# Fitting a nanobody to an MpsC domain

The surface this nanobody covers is mostly helical, with a few loop residues and a mixture of hydrophobic, polar and charged side chains. It belongs to the Na+-translocating membrane potential-generating system MpsC domain-containing protein of Aneurinibacillus migulanus. All structures and outcomes here are computed: a prediction, not an assay, decides each comparison.

Target sequence: MDSALLKYDNLFKRRVTQLYNSVNQEMYGVGVRKQQIDVLEDKIVIYGEHKRVPGLTFLQGKFDDLTVHVHAALIKEFKSRLKEQMEKNFGLKVFAILKDYDPETELAVTVIHFESQ

Starting nanobody (VHH): EVQLVESGGGLVQAGGSLRLSCAASGFKNGPIIVTWYRQAPGKEREWVAAILISGGTFYADSVKGRFTISRDNSKNTVYLQMNSLKPEDTAVYYCNVFGTDSNGDAGDYWGQGTQVTVSS

Co-folded model of the target and the binder:
């Protein structure tokens, strides 16, 4: 009987990386730089850098309340798209995605929590 | 193919109303953010109102309470209802759509602009 650890070979990590980059391209119009992935028994942690949304750059520093809401909405949509794609492409049951992005440093972290099988 | 069609500008007396339309099609999963901007002669372009794919709406202080942004998903169209118009609202109004094209690439698309002129 296969363990969850056998699902996390280098091919799996590469496929997750490519899928994440595809969603990031759709949402932010850019790829992910300096990507690192840690795979645990029931979660995946993805670290990376990517540029901020080009059409919203003028909002930085002038409209702090709006900037916060826009970033939250973008993160919410990113999580929704990533969950859908992870379940579709890997058959995983994703029960939570945690994500944060800092537009000042362009650093991102994403944690995908899924049910072990 | 991404398509953006703006309409609804014109000449109106102070206190009057106009409704701008931005018809946006060709985006994968619909527009992520639709923003109305305006630019008066000799001034910097400024943000006016925005609507997010989530349904959240936001307004610049100068138009809050007078302008309403809304979306009709059946028509792929975002509206800017502008009430109680003032001469200071005179500007070229631009629709900006941020979204994902059919190739999976996110980007900004700009309309050509529509003139709004408010006479005293």
């Amino acid at each position: 009987m296969d363990s969850a650890l056998l699902k996390y070979d280098n091919l799996f990590k590469r496929r997750v990386t490519q899928l994440y980059n595809s969603v990031n391209q759709e949402m932010y119009g850019v790829g992910v730089r300096k990507q690192q992935i840690d795979v645990l028994e029931d979660k995946i942690v993805i670290y990376g850098e990517h540029k901020r949304v080009p059409g919203l750059t003028f909002l930085q520093g002038k409209f702090d309340d709006l900037t916060v809401h826009v970033h939250a909405a973008l993160i919410k949509e990113f999580k929704s798209r990533l969950k859908e794609q992870m379940e579709k492409n890997f058959g995983l049951k994703v029960f939570a995605i945690l994500k944060d992005y800092d537009p000042e440093t362009e650093l991102a972290v994403t944690v995908i929590h899924f049910e072990s099988q | 193919e991404v398509q953006l069609v703006e309409s609804g500008g014109g000449l109106v007396q102070a206190g009057g109303s106009l409704r701008l339309s931005c018809a946006a099609s060709g985006f994968k999963n619909g527009p992520i953010i639709v923003t109305w901007y305006r630019q008066a002669p000799g001034k910097e372009r400024e943000w006016v109102a925005a609507i997010l794919i989530s349904g959240g709406t936001f307004y610049a202080d100068s138009v809050k309470g007078r302008f309403t942004i809304s979306r009709d998903n059946s028509k792929n169209t975002v509206y800017l209802q502008m009430n109680s118009l003032k001469p200071e609202d005179t500007a070229v109004y631009y629709c900006n759509v941020f979204g994902t094209d059919s190739n999976g690439d996110a980007g900004d698309y700009w309309g050509q602009g529509t003139q709004v002129t408010v006479s005293s």

Numbering is sequential along each chain and follows no antibody scheme. Target residues are always identified as such, and all others belong to the binder. Each trial mutates the running best, which is at first the starting design.

## CDR1 and CDR3 at target Q25 and E26

After K28R in CDR1, the binder is predicted to bind more loosely. K28 forms a salt bridge with target E26, whereas the arginine variant cannot be placed reliably on the target. Both residues are positive, so charge alone does not explain the result.

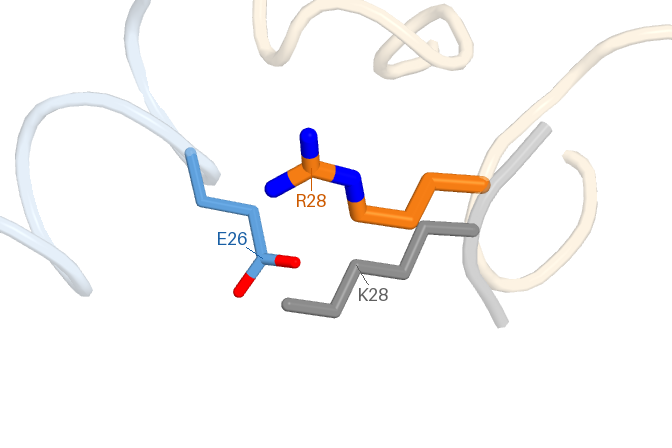
K28R beside target E26, with the old side chain gray, the new one orange and the target residue blue. These views use one predicted model apiece and draw its polar contacts as dashes; the description keeps to bonds found in a majority of the models.

Consider T100I with N103S, both in CDR3. Relative to the running best, predicted affinity is lowered. T100 hydrogen-bonds to the backbone of target E26, while N103 has no consistent partner. The variant's binding mode is uncertain, but the original contacts point toward position 100.

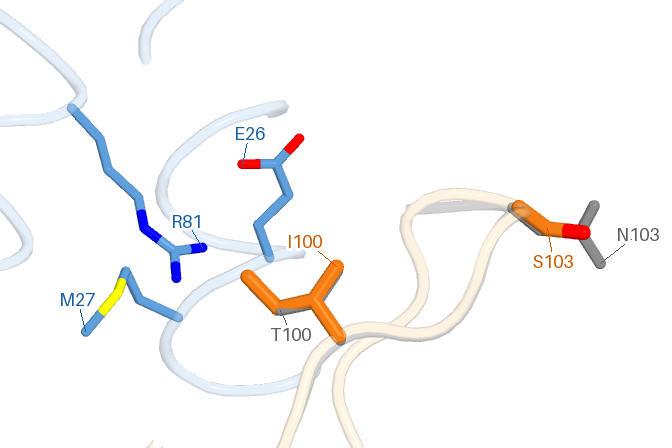
T100I and N103S, overlaid on the earlier pose near target E26, M27 and R81.

For the variant with T100I alone, computed affinity falls, again without a dependable pose. This mutation is therefore enough to cause a loss. Isoleucine keeps threonine's branched shape but lacks its hydroxyl, which suggests that the bond to the target backbone matters.

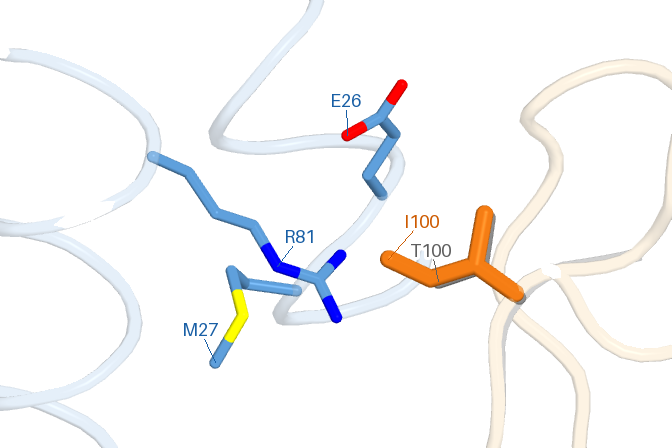
T100I, overlaid on the earlier pose near target E26, M27 and R81.

Relative to the running best, T100Y with D105Y makes the nanobody a poorer predicted binder. Bulky rings replace the CDR3 residues that hydrogen-bond to target E26 and Q25, and no clear complex emerges. Tyrosine has a hydroxyl, but may hold it too far out to restore those bonds.

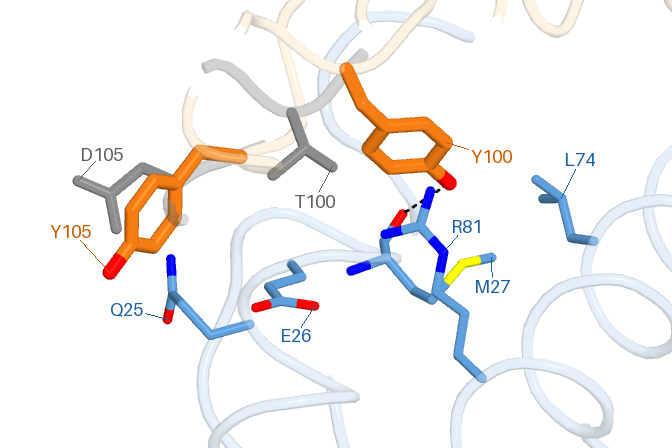
T100Y and D105Y with target Q25, E26, M27, L74 and R81.

## The CDR loops across the hydrophobic face and its rim

Per the model, L52T in CDR2 probably does not alter affinity. L52 rests against target V70 and A73. The shorter threonine keeps only target A73, and elsewhere F98 loses contact with target Y28. Leucine's extra reach seems dispensable here, but with no gain, the mutation is not kept.

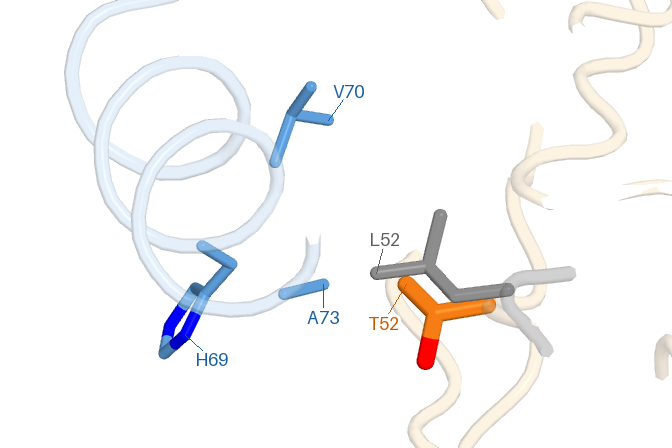
L52T facing target H69, V70 and A73.

K28A with A106N, compared with the running best, is predicted to reduce affinity. Alanine cannot form K28's salt bridge to target E26, and asparagine enlarges a CDR3 residue that only grazes target Q25 through G29. The variant has no reliable placement, and either change could be responsible.

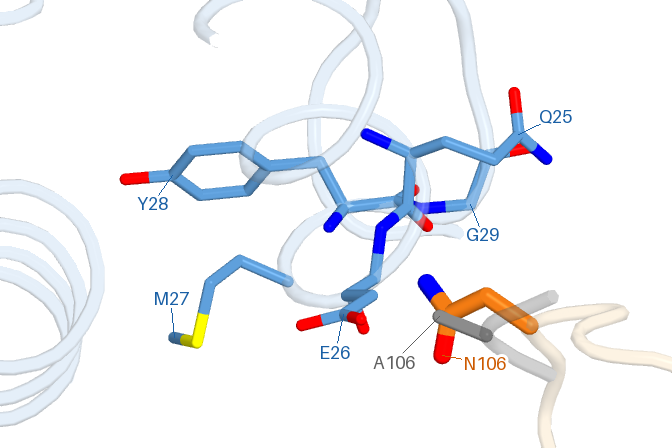
A106N, overlaid on the earlier pose beside target Q25 through G29.

After N29Y in CDR1, the binder is expected to bind as before. N29 has no regular partner, whereas tyrosine hydrogen-bonds to target E26 and lies against target E26 and R81. Elsewhere, T35 meets target F58 and F98 meets target G55, but L52 leaves target A73 and D108 loses its bond to the backbone of target G55. Gains and losses may cancel, and N29 stays.

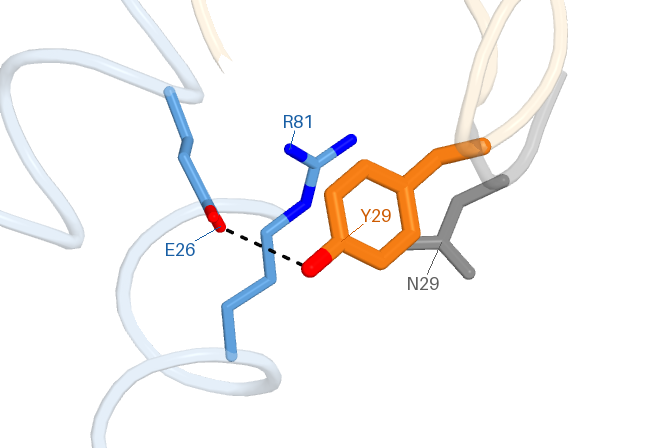
N29Y beside target E26 and R81.

Consider L52G with D105G. Modelled affinity is lowered, and the pose becomes uncertain. Glycine removes both the side chain touching target V70 and A73 and the one bonded to target Q25. It may also make CDR2 and CDR3 more flexible and costlier to order.

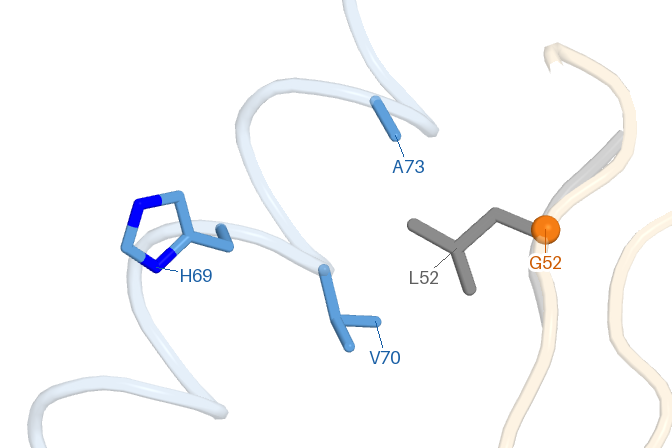
L52G, overlaid on the earlier pose near target H69, V70 and A73.

For the variant with F98E and G104R in CDR3, predicted affinity falls, and no settled pose is found. F98 lies against target Y28 and V53, while G104 skims target Q25 and E26. A carboxylate on that nonpolar patch is plausibly costly, though the large arginine could also contribute.

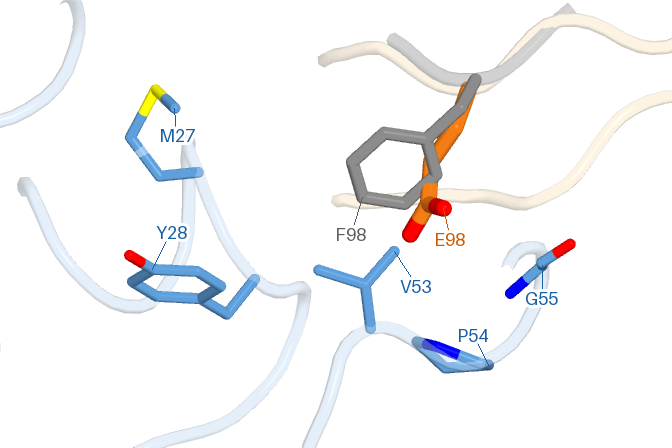
F98E, overlaid on the earlier pose near target Y28, V53, P54 and G55.

Relative to the running best, D105G with D108L gives a poorer binder in the model, with no trustworthy pose. These CDR3 aspartates hydrogen-bond to target Q25 and the backbone of target G55, respectively, and neither replacement has a polar side chain. The starting design remains the running best.

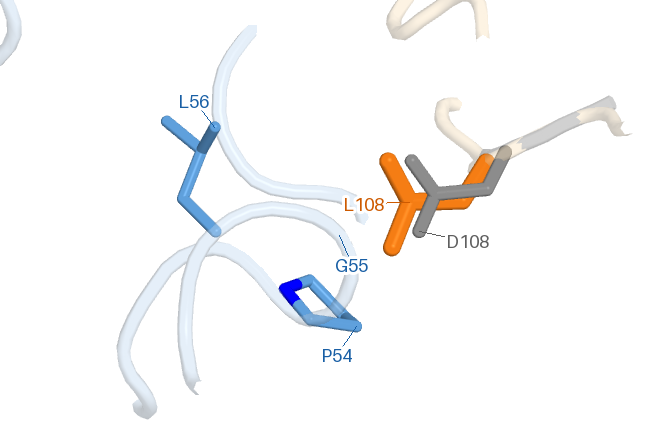
D108L, overlaid on the earlier pose near target P54, G55 and L56.

## CDR2 along the target helix from L66 to E77

Per the model, S54G with G56T in CDR2 probably boosts affinity. Neither original residue holds a lasting contact. Now T56 rests on target A73 and G54 just reaches target E77. Elsewhere, L52 gains target L74, I53 gains target M27 and F98 gains target G55. Moving the glycine may let the loop settle closer to the helix, although the two effects cannot be separated. Both mutations are carried forward.

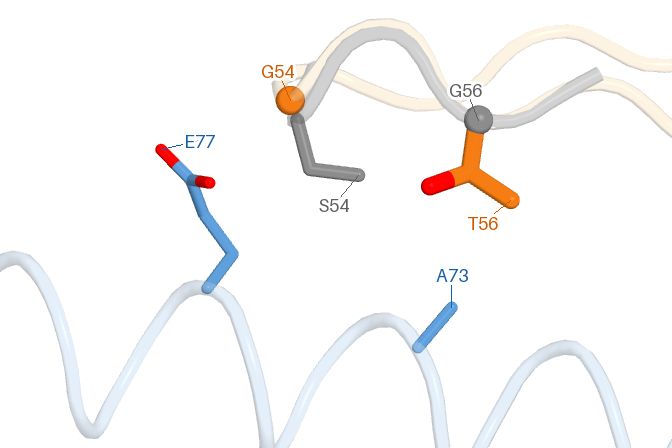
S54G and G56T near target A73 and E77, with the old binder overlaid on the new pose.

L52R with D108Y, compared with this new running best, is predicted to reduce affinity sharply. L52 sits against target V70 and L74, and D108 only brushes target P54 and G55. The variant cannot be positioned with confidence. A long, charged side chain among hydrophobic residues is a likely cost, but the tyrosine may share the blame.

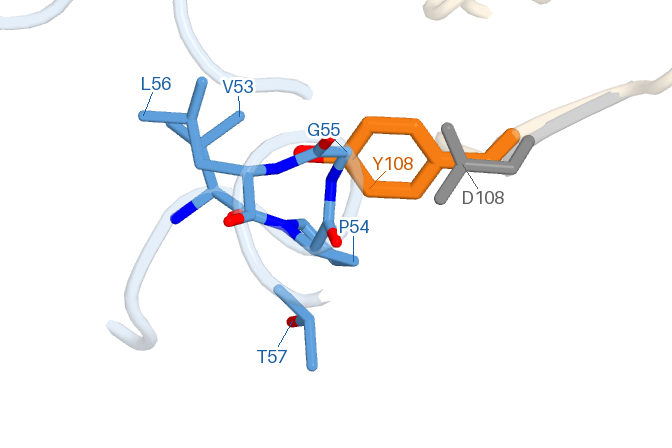
D108Y, overlaid on the earlier pose beside target V53 through T57.

After L52M with A106S, the binder is expected to bind more loosely. Methionine keeps target V70 and L74 and adds target A73, which binder F58 also gains. Serine exchanges alanine's packing against target G29 for a hydrogen bond to that residue's backbone. The contacts do not explain the loss.

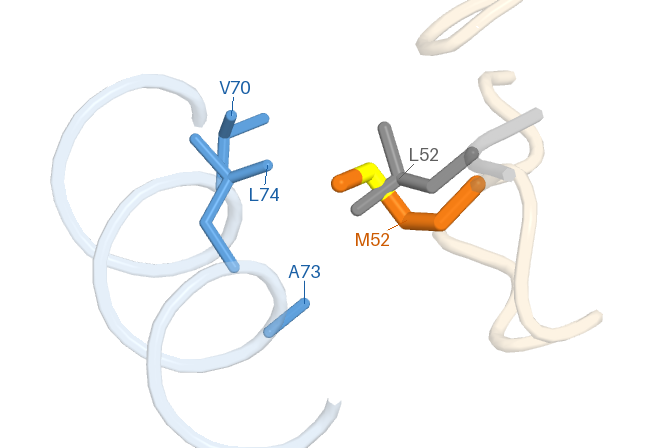
L52M facing target V70, A73 and L74.

Consider F58M in CDR2 with D108S. Expected affinity is neither raised nor lowered. Methionine keeps the ring's contacts with target H69 and V70 but loses target L66, and serine gives up a glancing contact with target P54 and G55. The pair is tolerated but not adopted.

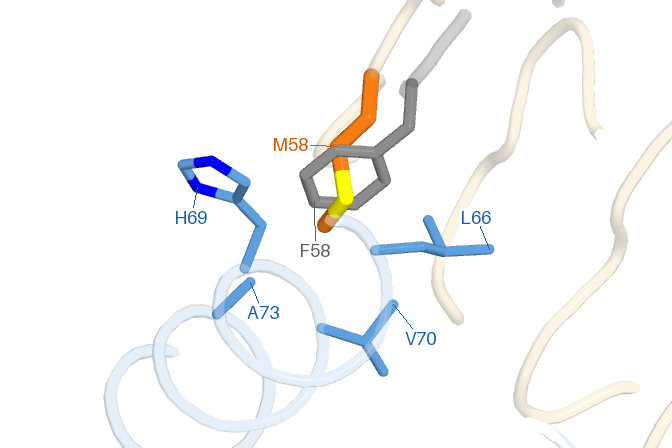
F58M facing target L66, H69, V70 and A73.

For the I53D variant, predicted affinity falls steeply, and no credible pose remains. In the running best, this CDR2 isoleucine packs against target M27 and R81. Aspartate might seem a natural partner for the arginine, but losing nonpolar contact and partly burying a charge probably outweigh any attraction.

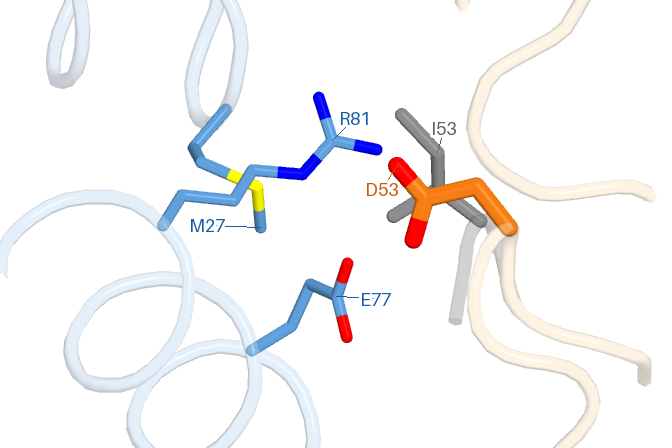
I53D, overlaid on the earlier pose near target M27, E77 and R81.

Relative to the running best, L52T makes the nanobody a far better predicted binder. Leucine touches target V70 and L74, whereas threonine keeps target L74 and hydrogen-bonds to target E77. I33 now reaches target V70 and L74, and framework W47 reaches target L59. The smaller residue appears to supply a polar bond while letting a neighbor take over the packing.

The same mutation is neutral in the starting design, so its benefit appears to depend on S54G, G56T or both. It joins them in the running best.

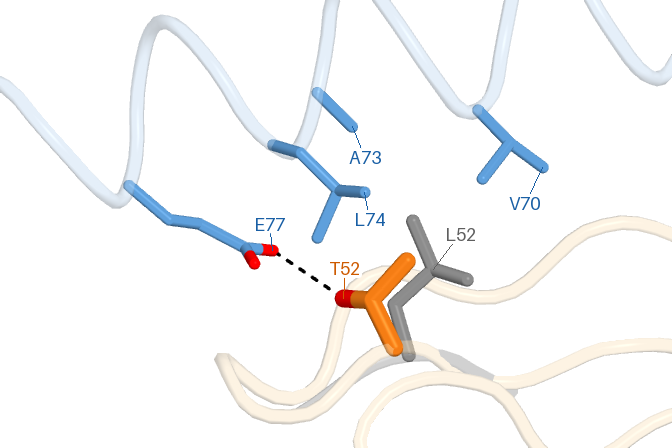
L52T with target V70, A73, L74 and E77.

## Contacts around target G29, G55 and E77

Per the model, I32Y in CDR1 with D108S probably lowers affinity greatly. I32 packs against target M27 and Y28, while tyrosine meets target M27 and G29. D108 by now hydrogen-bonds to target T57 and the backbone of target L56, and serine keeps neither bond. The binder shifts, separating I33 from target L74 and framework Y37 from target F58 and L59. The ring may be too bulky, but the earlier tolerance of D108S does not clear the serine, because the aspartate has different contacts here.

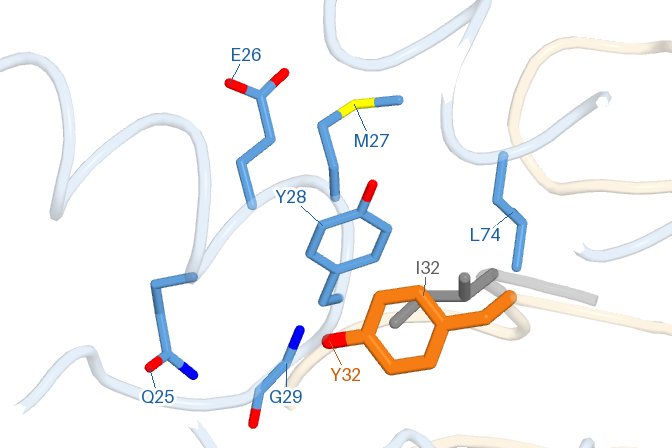
I32Y with target Q25 through G29 and target L74.

T56Y with D108T, compared with the running best, is predicted to reduce affinity. Tyrosine keeps target A73 and adds target K76, but gives up the hydrogen bond to target E77. T108 merely grazes target G55, in place of the bonds to target L56 and T57.

In the framework, Y37 gains target F63 and E44 forms a salt bridge with target K62, while Y37 and W47 lose target L59 and R45 loses target F58. The new contacts apparently do not repay the losses, and the running best is unchanged.

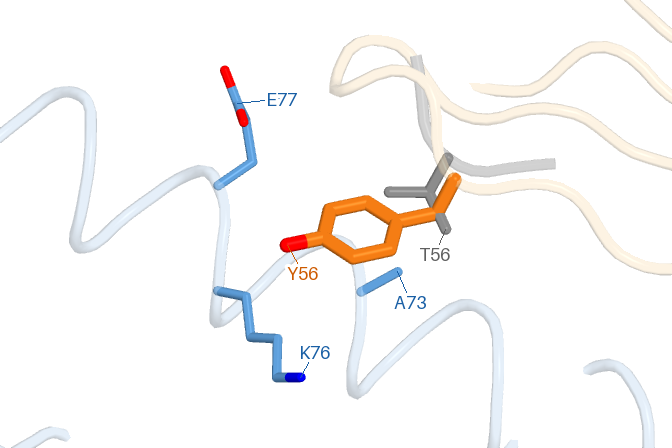
T56Y beside target A73, K76 and E77.

After N29Y with F98S, the binder is predicted to bind more tightly. N29 only brushes target Q25 and E26, whereas tyrosine hydrogen-bonds to target Q25 and lies against target Q25 and G29. F98 covers target V53, P54 and G55, of which serine keeps only the proline. T100 gains a bond to the backbone of target G29, and A106 moves from target G29 to target P54.

A smaller residue at 98 may let CDR3 rearrange around the tyrosine. Neither mutation is tested alone in this background, so the credit belongs to the pair, and both are kept.

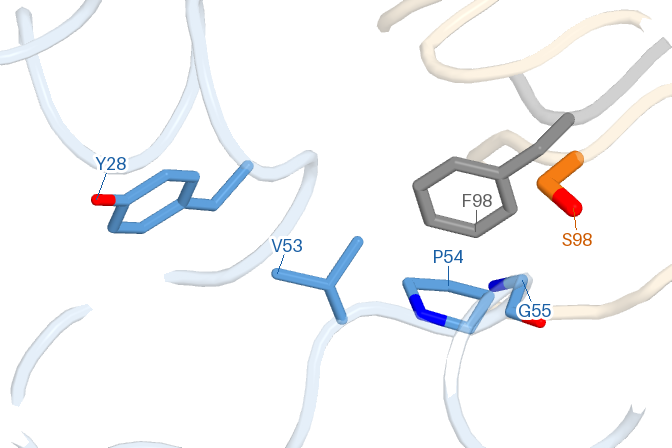
F98S with target Y28, V53, P54 and G55.

## The whole interface

The best design overall carries N29Y, L52T, S54G, G56T and F98S. Its interface is modelled with confidence, and it is predicted to bind far better than the starting nanobody.

Final sequence: EVQLVESGGGLVQAGGSLRLSCAASGFKYGPIIVTWYRQAPGKEREWVAAITIGGTTFYADSVKGRFTISRDNSKNTVYLQMNSLKPEDTAVYYCNVSGTDSNGDAGDYWGQGTQVTVSS

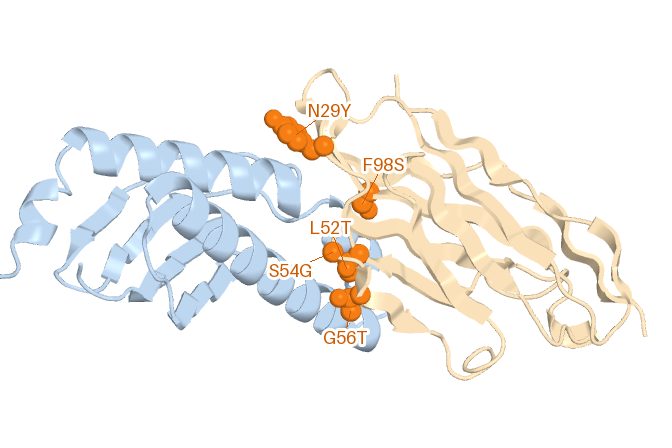
The final complex, with the target pale blue, the binder pale orange and side chains that differ from the start as orange spheres.

The predictions favor a compact CDR2 that offers hydrogen bonds to target E77. Threonines at 52 and 56 bond to it while packing against target L74 and A73, and G54 bonds through its backbone. These positions are best judged together, since threonine at 52 helps only in the altered loop.

Beside this polar center, the modelled interface rests on nonpolar side chains. I32 and I33 cover target M27, Y28, L56, V70 and L74. Binder F58 lies along target L66, H69, V70 and A73, and the framework aromatics Y37, W47 and W110 cover target F58, F63 and L66. At the rim, the predictions favor tyrosine at 29 against target Q25, paired with a small serine at 98, and threonine at 100 for bonding to the target backbone.

The predictions argue against aspartate at 53, isoleucine at 100 and even arginine for lysine at 28. With less certainty, because the mutations come in pairs, they also disfavor tyrosine at 32 or 56, glycine, methionine or arginine at 52, and replacing D105 or D108 where it makes hydrogen bonds.